Biochemist: How does a binder grip a surface where greasy side chains sit among acidic ones and exposed loop backbone? That is the problem on the phage XkdN-like tail assembly chaperone, TAC, from Desulfuromonas thiophila, and our binder is a nanobody.

The target sequence is MKLQKMTQAWFDLPGDPDGAAFEIKHLRAGEIAKITEATSKRRFEFRKGESGELEPIPIFETDGAGERERVIAEAVAGWKNILDADGAPLECTAENRLRLCRELSEADFAALVLFVQDCRRKLAAEIKKQDEAREKN

The starting nanobody is QVQLAESGGGLVQPGGSLRLSCSASGGGSLLIAMGWYRQAPGKQRELVASISMLFVGVTNYADSVKGRFTISRDNVEKRVYLEMNNLKPEDTAVYYCNAEVFGGNYWGQGTQVTVSS

This is the structural model for those sequences.
């Protein structure tokens, strides 16, 4: 038997009368960095240089909404007490996690972002407590 | 499955008011939004008002009803209300409750609203 380090936890969706809940997994800094890189783009604008010739100036553009939805899609490992339109359990697929983000109003998406961030903060705090307990032994 | 129960339609004079109610039952489906559509004879079904059910309660209204109609919700009871004020003959239609869930939409049977002198 192998003891497993906590890397995920369940969190109830606030105010849901059916008891819907999300399973949130720990994301490491490298995983976040990959999402940021994947949602950033470079383009060029042309501006006159000192000699009067057009010169390319790199402009780095970030897709903040795309970054936030991908963080949610990676952080959400599962959900429960959620049925689809046919009454079957809604499968927590990568596609459905992205669809949830995209089907919400802008304000509800912002609220989901804050909910997931809070879950991730709580999970990270619990992991840190467990790591500190191990180090004292 | 979600089932929708509508009430509150009827006959009213121009300038009058009605309040529609719709409740969702059937449990377990994640409600994203609820709202009202209407269909007058010879016309396509059109959005009247919607409200998100999940977090914040963002409302959306057709331009033709802004300032006259108000949608509200009871998220815990899975219920929405449409307060219709200053009704006009042009508001005459069958009003359908709609519930948007993940993977589909549910529709009520419709309730007739008639605005006539």
């Amino acid at each position: 038997m192998k003891l497993q380090k906590m890397t995920q936890a369940w969190f109830d969706l606030p105010g849901d009368p059916d008891g819907a809940a999300f399973e949130i997994k720990h994301l490491r800094a490298g995983e976040i960095a990959k999402i940021t890189e994947a949602t950033s783009k470079r383009r060029f604008e042309f501006r006159k240089g000192e000699s009067g010739e057009l010169e390319p100036i790199p402009i780095f553009e970030t897709d903040g909404a795309g970054e936030r939805e991908r963080v949610i899609a990676e952080a959400v490992a599962g959900w429960k007490n959620i049925l689809d339109a046919d009454g079957a359990p809604l499968e927590c697929t990568a596609e459905n996690r992205l669809r949830l983000c995209r089907e919400l109003s802008e304000a509800d998406f912002a609220a989901l972002v804050l909910f997931v961030q809070d879950c991730r903060r709580k999970l990270a705090a619990e992991i840190k407590k467990q790591d500190e307990a191990r180090e004292k032994n | 499955q979600v089932q929708l129960a509508e009430s509150g339609g009827g006959l009213v004079q121009p300038g009058g008011s009605l309040r529609l109610s719709c409740s969702a039952s059937g449990g377990g489906s994640l409600l994203i939004a609820m709202g009202w559509y209407r269909q007058a004879p010879g016309k396509q079904r059109e959005l009247v008002a919607s409200i998100s059910m999940l977090f914040v309660g963002v409302t959306n209204y057709a331009d033709s009803v802004k300032g006259r109609f108000t949608i509200s919700r009871d998220n815990v009871e899975k219920r929405v209300y449409l307060e219709m004020n200053n009704l006009k003959p042009e508001d005459t239609a069958v009003y359908y409750c709609n519930a948007e869930v993940f993977g589909g939409n549910y529709w009520g049977q419709g309730t007739q609203v008639t605005v006539s002198s």

Structural biologist: It has to cover the nonpolar patches without stranding polar groups. All the structures and outcomes here are computed, not measured. Numbering runs sequentially along each chain, not by an antibody scheme.

In the starting model, the binder's CDR1 lies along the target's loops at Asp18 and Leu83, CDR2 meets the helix around Asp108, and CDR3 reaches Ala85, Leu90 and Leu100. Each round makes substitutions in the running best, initially this design.

Biochemist: Is the L30R+G104A variant a poorer binder than the running best?

Structural biologist: Yes, it is predicted to be poorer. Binder Leu30 in CDR1 grazes a mostly nonpolar patch including target Leu13, Ile82 and Leu100, while Gly104 in CDR3 skims target Ala85. The variant has no reliable pose. Arginine's charge may suit that patch badly, but this round cannot separate the substitutions.

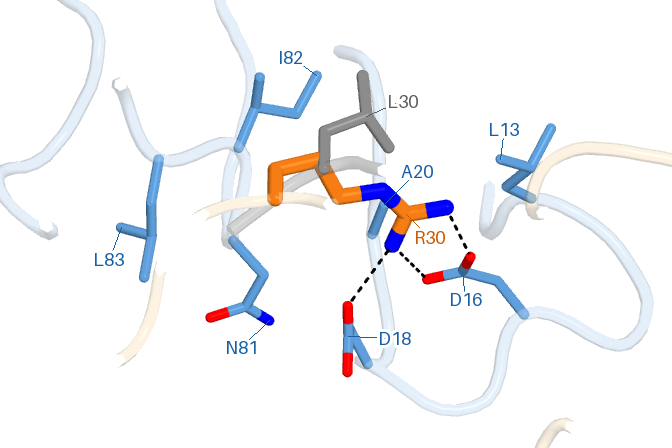
L30R near target Leu13, Asp16 and Ile82, with the old side chain gray, the new one orange and target residues blue. Each close-up shows one of several predicted models, with close polar atoms joined by dashes; the text counts only contacts that most of the models share.

Biochemist: What is the net effect of S29K+Y106V?

Structural biologist: A predicted loss in binding. Binder Ser29 in CDR1 hydrogen-bonds to the backbone of target Asp84, and Tyr106 in CDR3 rests on target Ala85 and bonds to its backbone. Both hydroxyls disappear and the variant cannot be placed with confidence, so either substitution could be responsible.

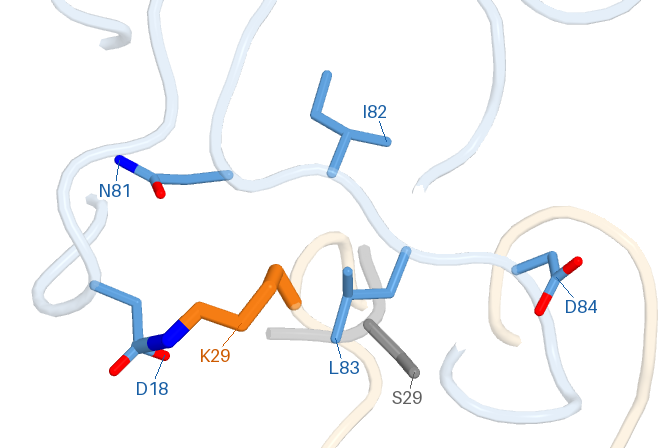
S29K beside target Leu83 and Asp84.

Biochemist: Judge G103T: does binding drop?

Structural biologist: Yes, in the model it drops. Binder Gly103 in CDR3 only brushes target Ala85 and Arg99, and threonine leaves the pose uncertain. Perhaps the loop needs a backbone shape that glycine adopts easily.

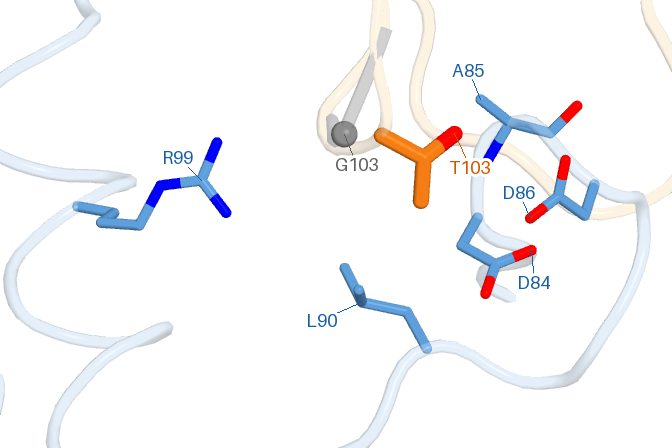
G103T laid onto the earlier pose, near target Ala85 and Arg99.

Biochemist: Any binding penalty from V56P?

Structural biologist: Yes, a predicted penalty. Binder Val56 in CDR2 leans on target Ala107, and its backbone hydrogen-bonds to target Asp108. Proline has no amide hydrogen to offer a carboxylate, which may be why no convincing pose emerges.

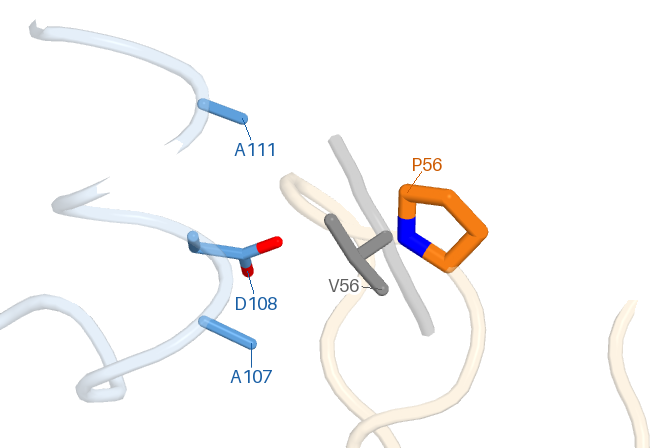
V56P laid onto the earlier pose, near target Ala107 and Asp108.

Biochemist: Does L30V bind less well than the running best?

Structural biologist: Yes, less well by prediction, and its placement is unclear. Valine keeps the nonpolar character but falls short of leucine's reach toward target Ile82 and Leu100. Taken with the arginine variant, this suggests that both length and greasiness matter, light though the contacts are.

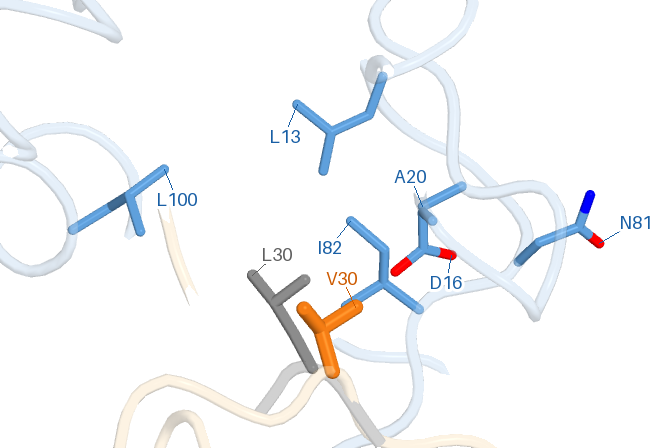
L30V laid onto the earlier pose, near target Leu13, Ile82 and Leu100.

Biochemist: Is F102L a poorer binder?

Structural biologist: No, it is predicted to be better, and becomes the running best. Binder Phe102 in CDR3 sits against target Leu90, Asn96, Arg99, Leu100 and Glu103. Leucine keeps Leu90, Arg99 and Leu100. Meanwhile the backbone of binder Gly103 gains a hydrogen bond to target Glu103, and binder Gln1 meets target Asp86. The smaller side chain probably lets the loop settle more comfortably.

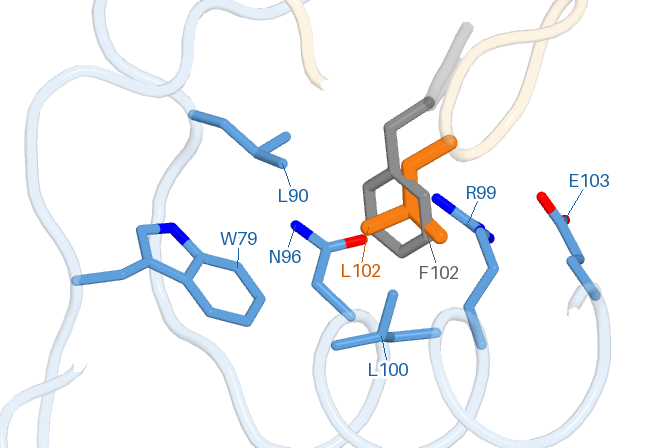
F102L among target Leu90, Arg99, Leu100 and Glu103.

Biochemist: What does F55L+G103A do to binding overall?

Structural biologist: It brings a large predicted loss. Binder Phe55 in CDR2 covers target Leu13, Asp108, Ala111 and Leu112, and Gly103 has its new backbone bond. Leucine offers less surface and alanine restricts the backbone, but with no trustworthy pose I cannot divide the blame.

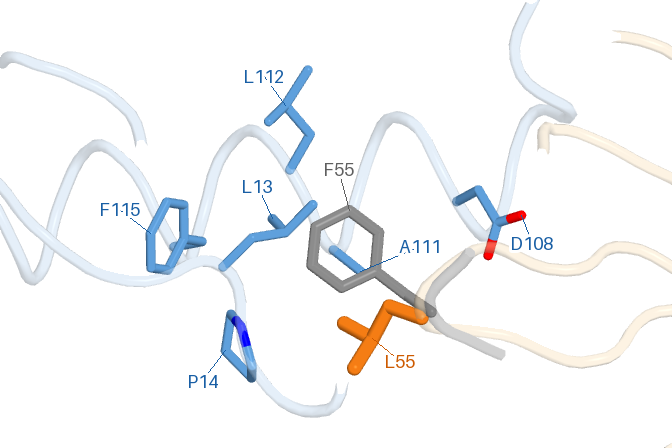
F55L laid onto the earlier pose, near target Leu13, Ala111 and Leu112.

Biochemist: Does binding drop with G28P+L54I?

Structural biologist: No, it is predicted to climb, and both substitutions carry forward. In CDR1, binder Gly28 makes backbone hydrogen bonds to target Asp18 and Leu83. Proline gives up the first, keeps the second, and lays its ring against target Asp18, Asn81 and Leu83. In CDR2, Ile54 only grazes target Leu104 and Asp108, whereas Leu54 pressed on Leu104.

Binder Gln1 also leaves target Asp86, and Phe55 leaves target Leu13. Proline's packing and stiffness are an attractive explanation, but neither substitution is tested alone.

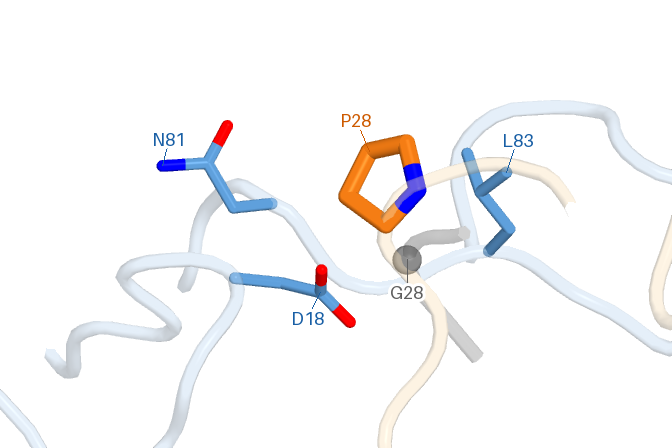
G28P against target Asp18, Asn81 and Leu83.

Biochemist: Is there a penalty for L102F?

Structural biologist: Yes, a large one is predicted. In this background binder Leu102 reaches target Trp79 as well as Leu90, Arg99, Leu100 and Glu103. Phenylalanine trades Trp79 for Asn96, and binder Tyr106 stops packing against target Ala85, although Phe55 regains target Leu13. Leucine is now favored in both directions, which suggests that the ring fits this hollow less well.

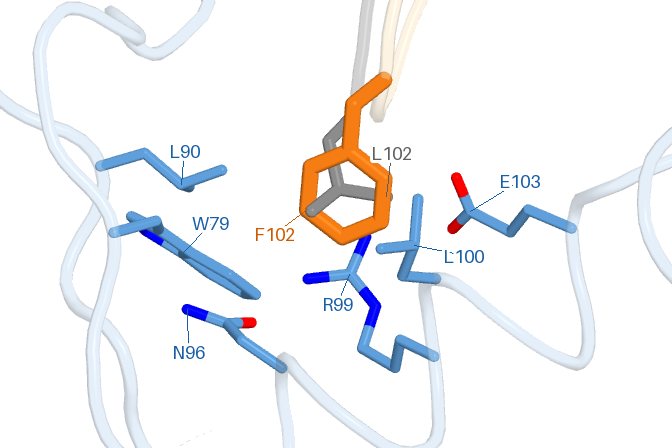
L102F among target Trp79, Leu90, Asn96 and Leu100.

Biochemist: Does V58A+V101A bind less well?

Structural biologist: Yes, far less well in the prediction, with no dependable pose. Binder Val58 in CDR2 now touches target Ser105, and Val101 in CDR3 rests on target Ala85. Alanine trims nonpolar surface from each, and either loss could matter.

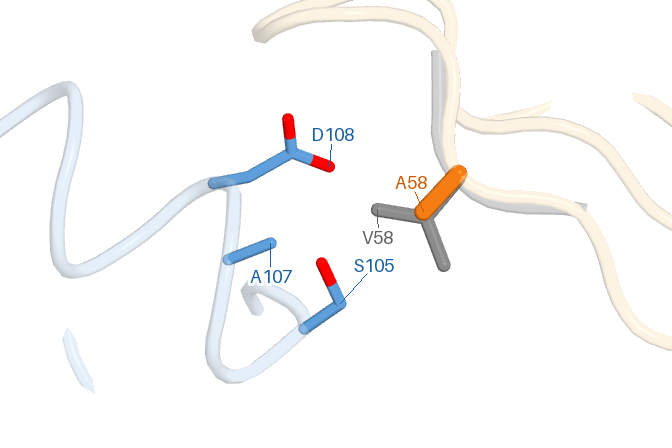
V58A laid onto the earlier pose, near target Ser105 and Ala107.

Biochemist: Is G103L a poorer binder than the running best?

Structural biologist: Yes, it is predicted to be much poorer. Leucine finds target Leu90 and Arg99, and binder Phe55 recovers target Leu13, but glycine's backbone bond to target Glu103 is gone. Added packing apparently cannot make up for what glycine allows the backbone to do.

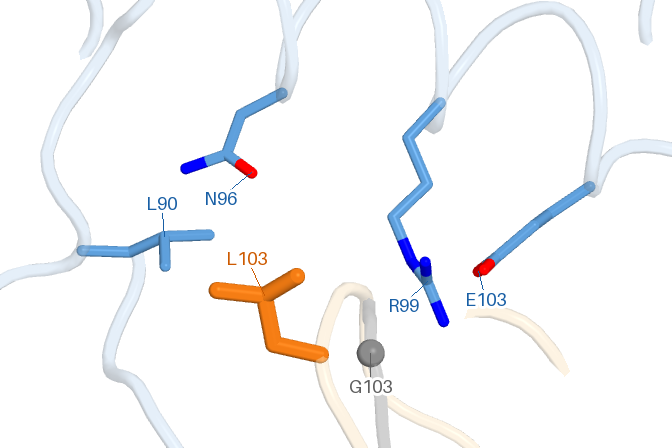
G103L near target Leu90, Arg99 and Glu103.

Biochemist: What is the net effect of F55E+Y106Q?

Structural biologist: A large computed loss, and the pose is unresolved. Glutamate would put a negative charge where binder Phe55 lies against target Asp108, Ala111 and Leu112, an unpromising neighborhood for an acid. Glutamine also replaces the tyrosine at target Ala85, so the cause remains ambiguous.

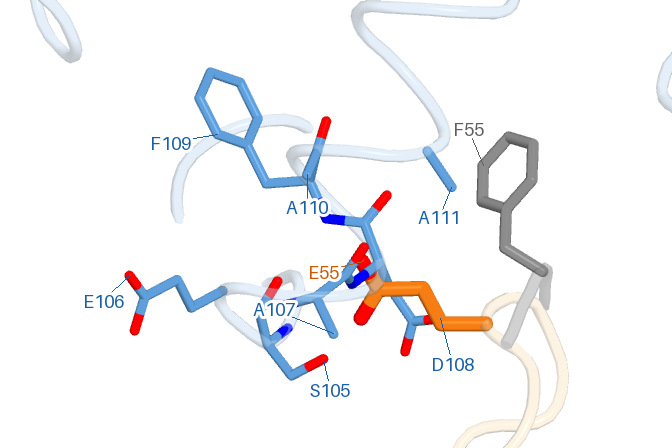
F55E laid onto the earlier pose, near target Asp108 and Ala111.

Biochemist: Judge Y106V: does binding drop?

Structural biologist: No, it climbs in the model, giving a new running best. Valine surrenders tyrosine's hydrogen bond and hardly reaches target Ala85. However, binder Val2 in the framework now packs against Ala85 and bonds to it backbone to backbone, while Gln1 returns to target Asp86. Removing the ring seems to make room for the binder's N-terminus. That casts suspicion on S29K in the earlier pairing, though the background has changed.

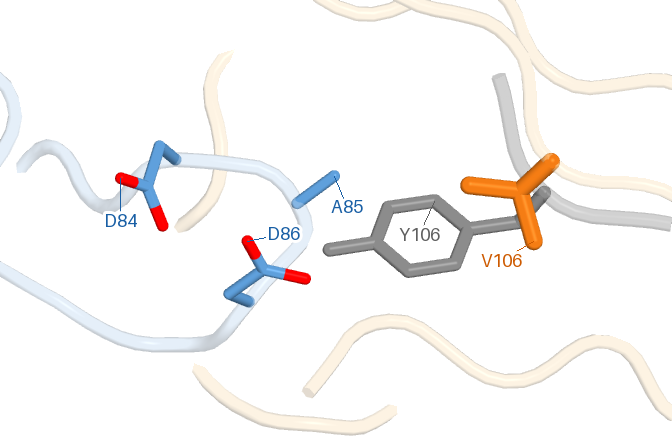
Y106V near target Asp84, Ala85 and Asp86.

Biochemist: Any penalty from V101I+G103N?

Structural biologist: Yes, a predicted penalty. Binder Ile101 extends valine's contact from target Ala85 to Asp84, Asn103 packs and hydrogen-bonds with target Arg99, and Leu102 picks up target Trp79. But the backbone bond to target Glu103 goes, as do binder Val2's hold on Ala85 and Ser29's bond to Asp84. The new contacts seem to cost better ones, though I cannot say which substitution is responsible.

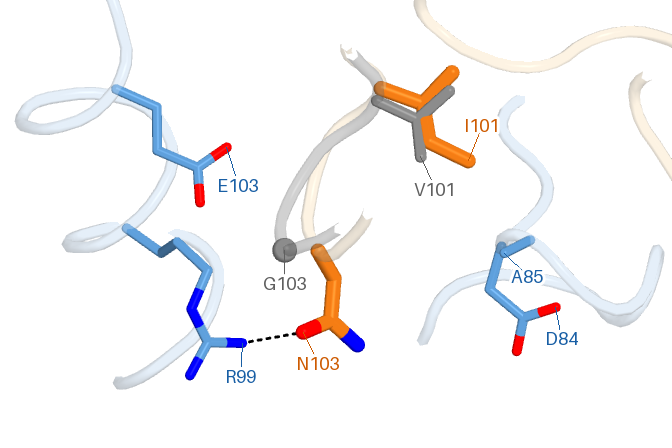
V101I+G103N near target Asp84, Ala85, Arg99 and Glu103.

Biochemist: Does G27S bind less well?

Structural biologist: Yes, it is expected to bind far less well, and has no credible pose. Binder Gly27 in CDR1 only skims target Asp18 and Leu83, so contacts do not explain this. The loop may need glycine's flexibility just before Pro28.

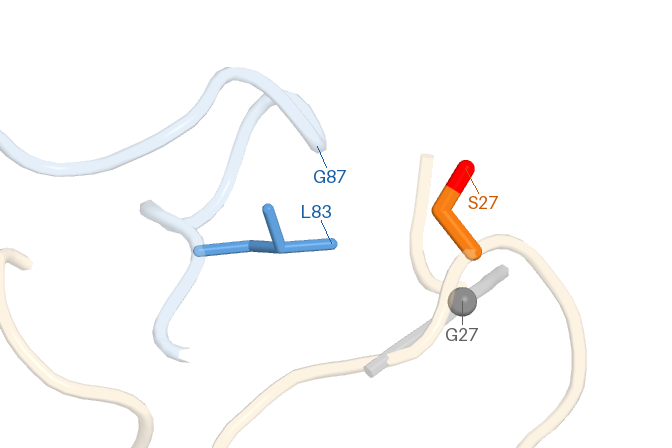
G27S near target Leu83 and Gly87.

Biochemist: Is G104A a poorer binder?

Structural biologist: No, it is predicted to be about equivalent, and is not kept. Binder Gly104 has no steady contact, alanine just brushes target Ala85, and framework Lys78 slips off target Pro17. A methyl group seems tolerable here, which points toward L30R in the opening round, albeit in a different background.

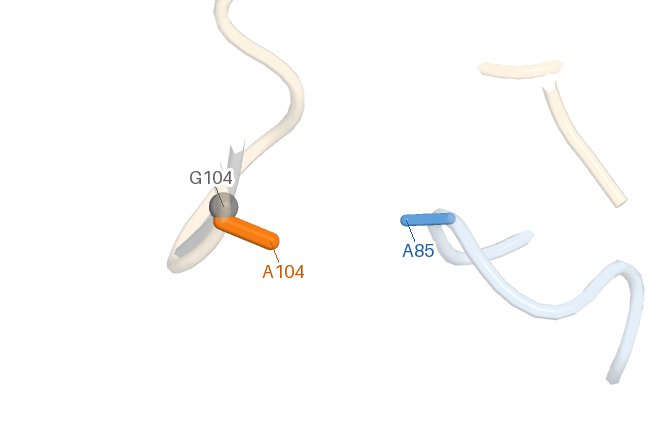
G104A near target Ala85.

Biochemist: What is the net effect of V101Y?

Structural biologist: A predicted loss. Binder Val101 sits on target Ala85, whereas tyrosine leaves it and merely grazes target Glu103. Binder Leu102 exchanges target Asn96 for Trp79, and Phe55 regains target Leu13. Valine's compact shape probably suits this spot, since variants with smaller and larger residues both fare worse, although only tyrosine is tested alone.

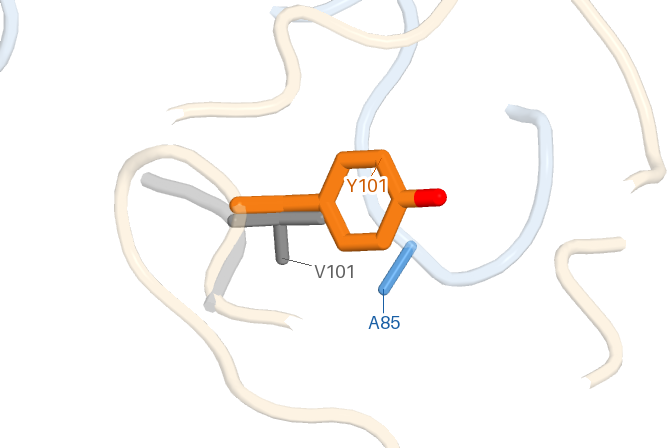
V101Y near target Ala85.

Biochemist: Which design comes out best overall?

Structural biologist: The one carrying G28P+L54I+F102L+Y106V. It is predicted to bind far better than the start, with moderate confidence in the modelled interface.

Its sequence is QVQLAESGGGLVQPGGSLRLSCSASGGPSLLIAMGWYRQAPGKQRELVASISMIFVGVTNYADSVKGRFTISRDNVEKRVYLEMNNLKPEDTAVYYCNAEVLGGNVWGQGTQVTVSS

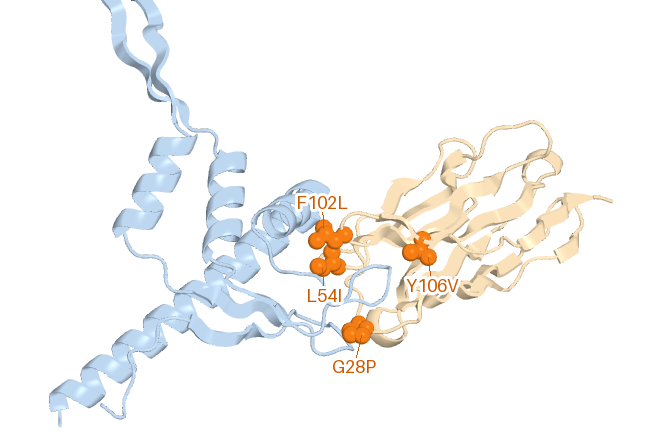
The whole final complex, with the target pale blue, the binder pale orange and side chains that differ from the start as orange spheres.

Biochemist: So what does this target want from a binder?

Structural biologist: The predictions favor modest nonpolar side chains supported by backbone hydrogen bonds. In CDR3, that means Leu102 in the hollow by target Leu90 and Leu100, Val101 on target Ala85, and Gly103 bonding to target Glu103. A small residue at binder position 106 appears to let Val2 reach Ala85 too.

In CDR1, they favor flexible Gly27 and Leu30 against target Ile82. The best design also has Pro28 on target Leu83 and Ser29 bonding to target Asp84, with framework Lys78 forming a salt bridge to target Asp18. In CDR2, it keeps aromatic Phe55 over target Ala111 and Leu112, while Ser52 and the Val56 backbone hydrogen-bond to target Asp108. The individual contributions of those residues are less certain.

The predictions argue against rings at binder positions 101 and 102, proline at 56, shortening Leu30 and replacing Gly27 or Gly103. More tentatively, they discourage charges at 29, 30 and 55. Extra contact is not favored when it costs the backbone bonds already in place.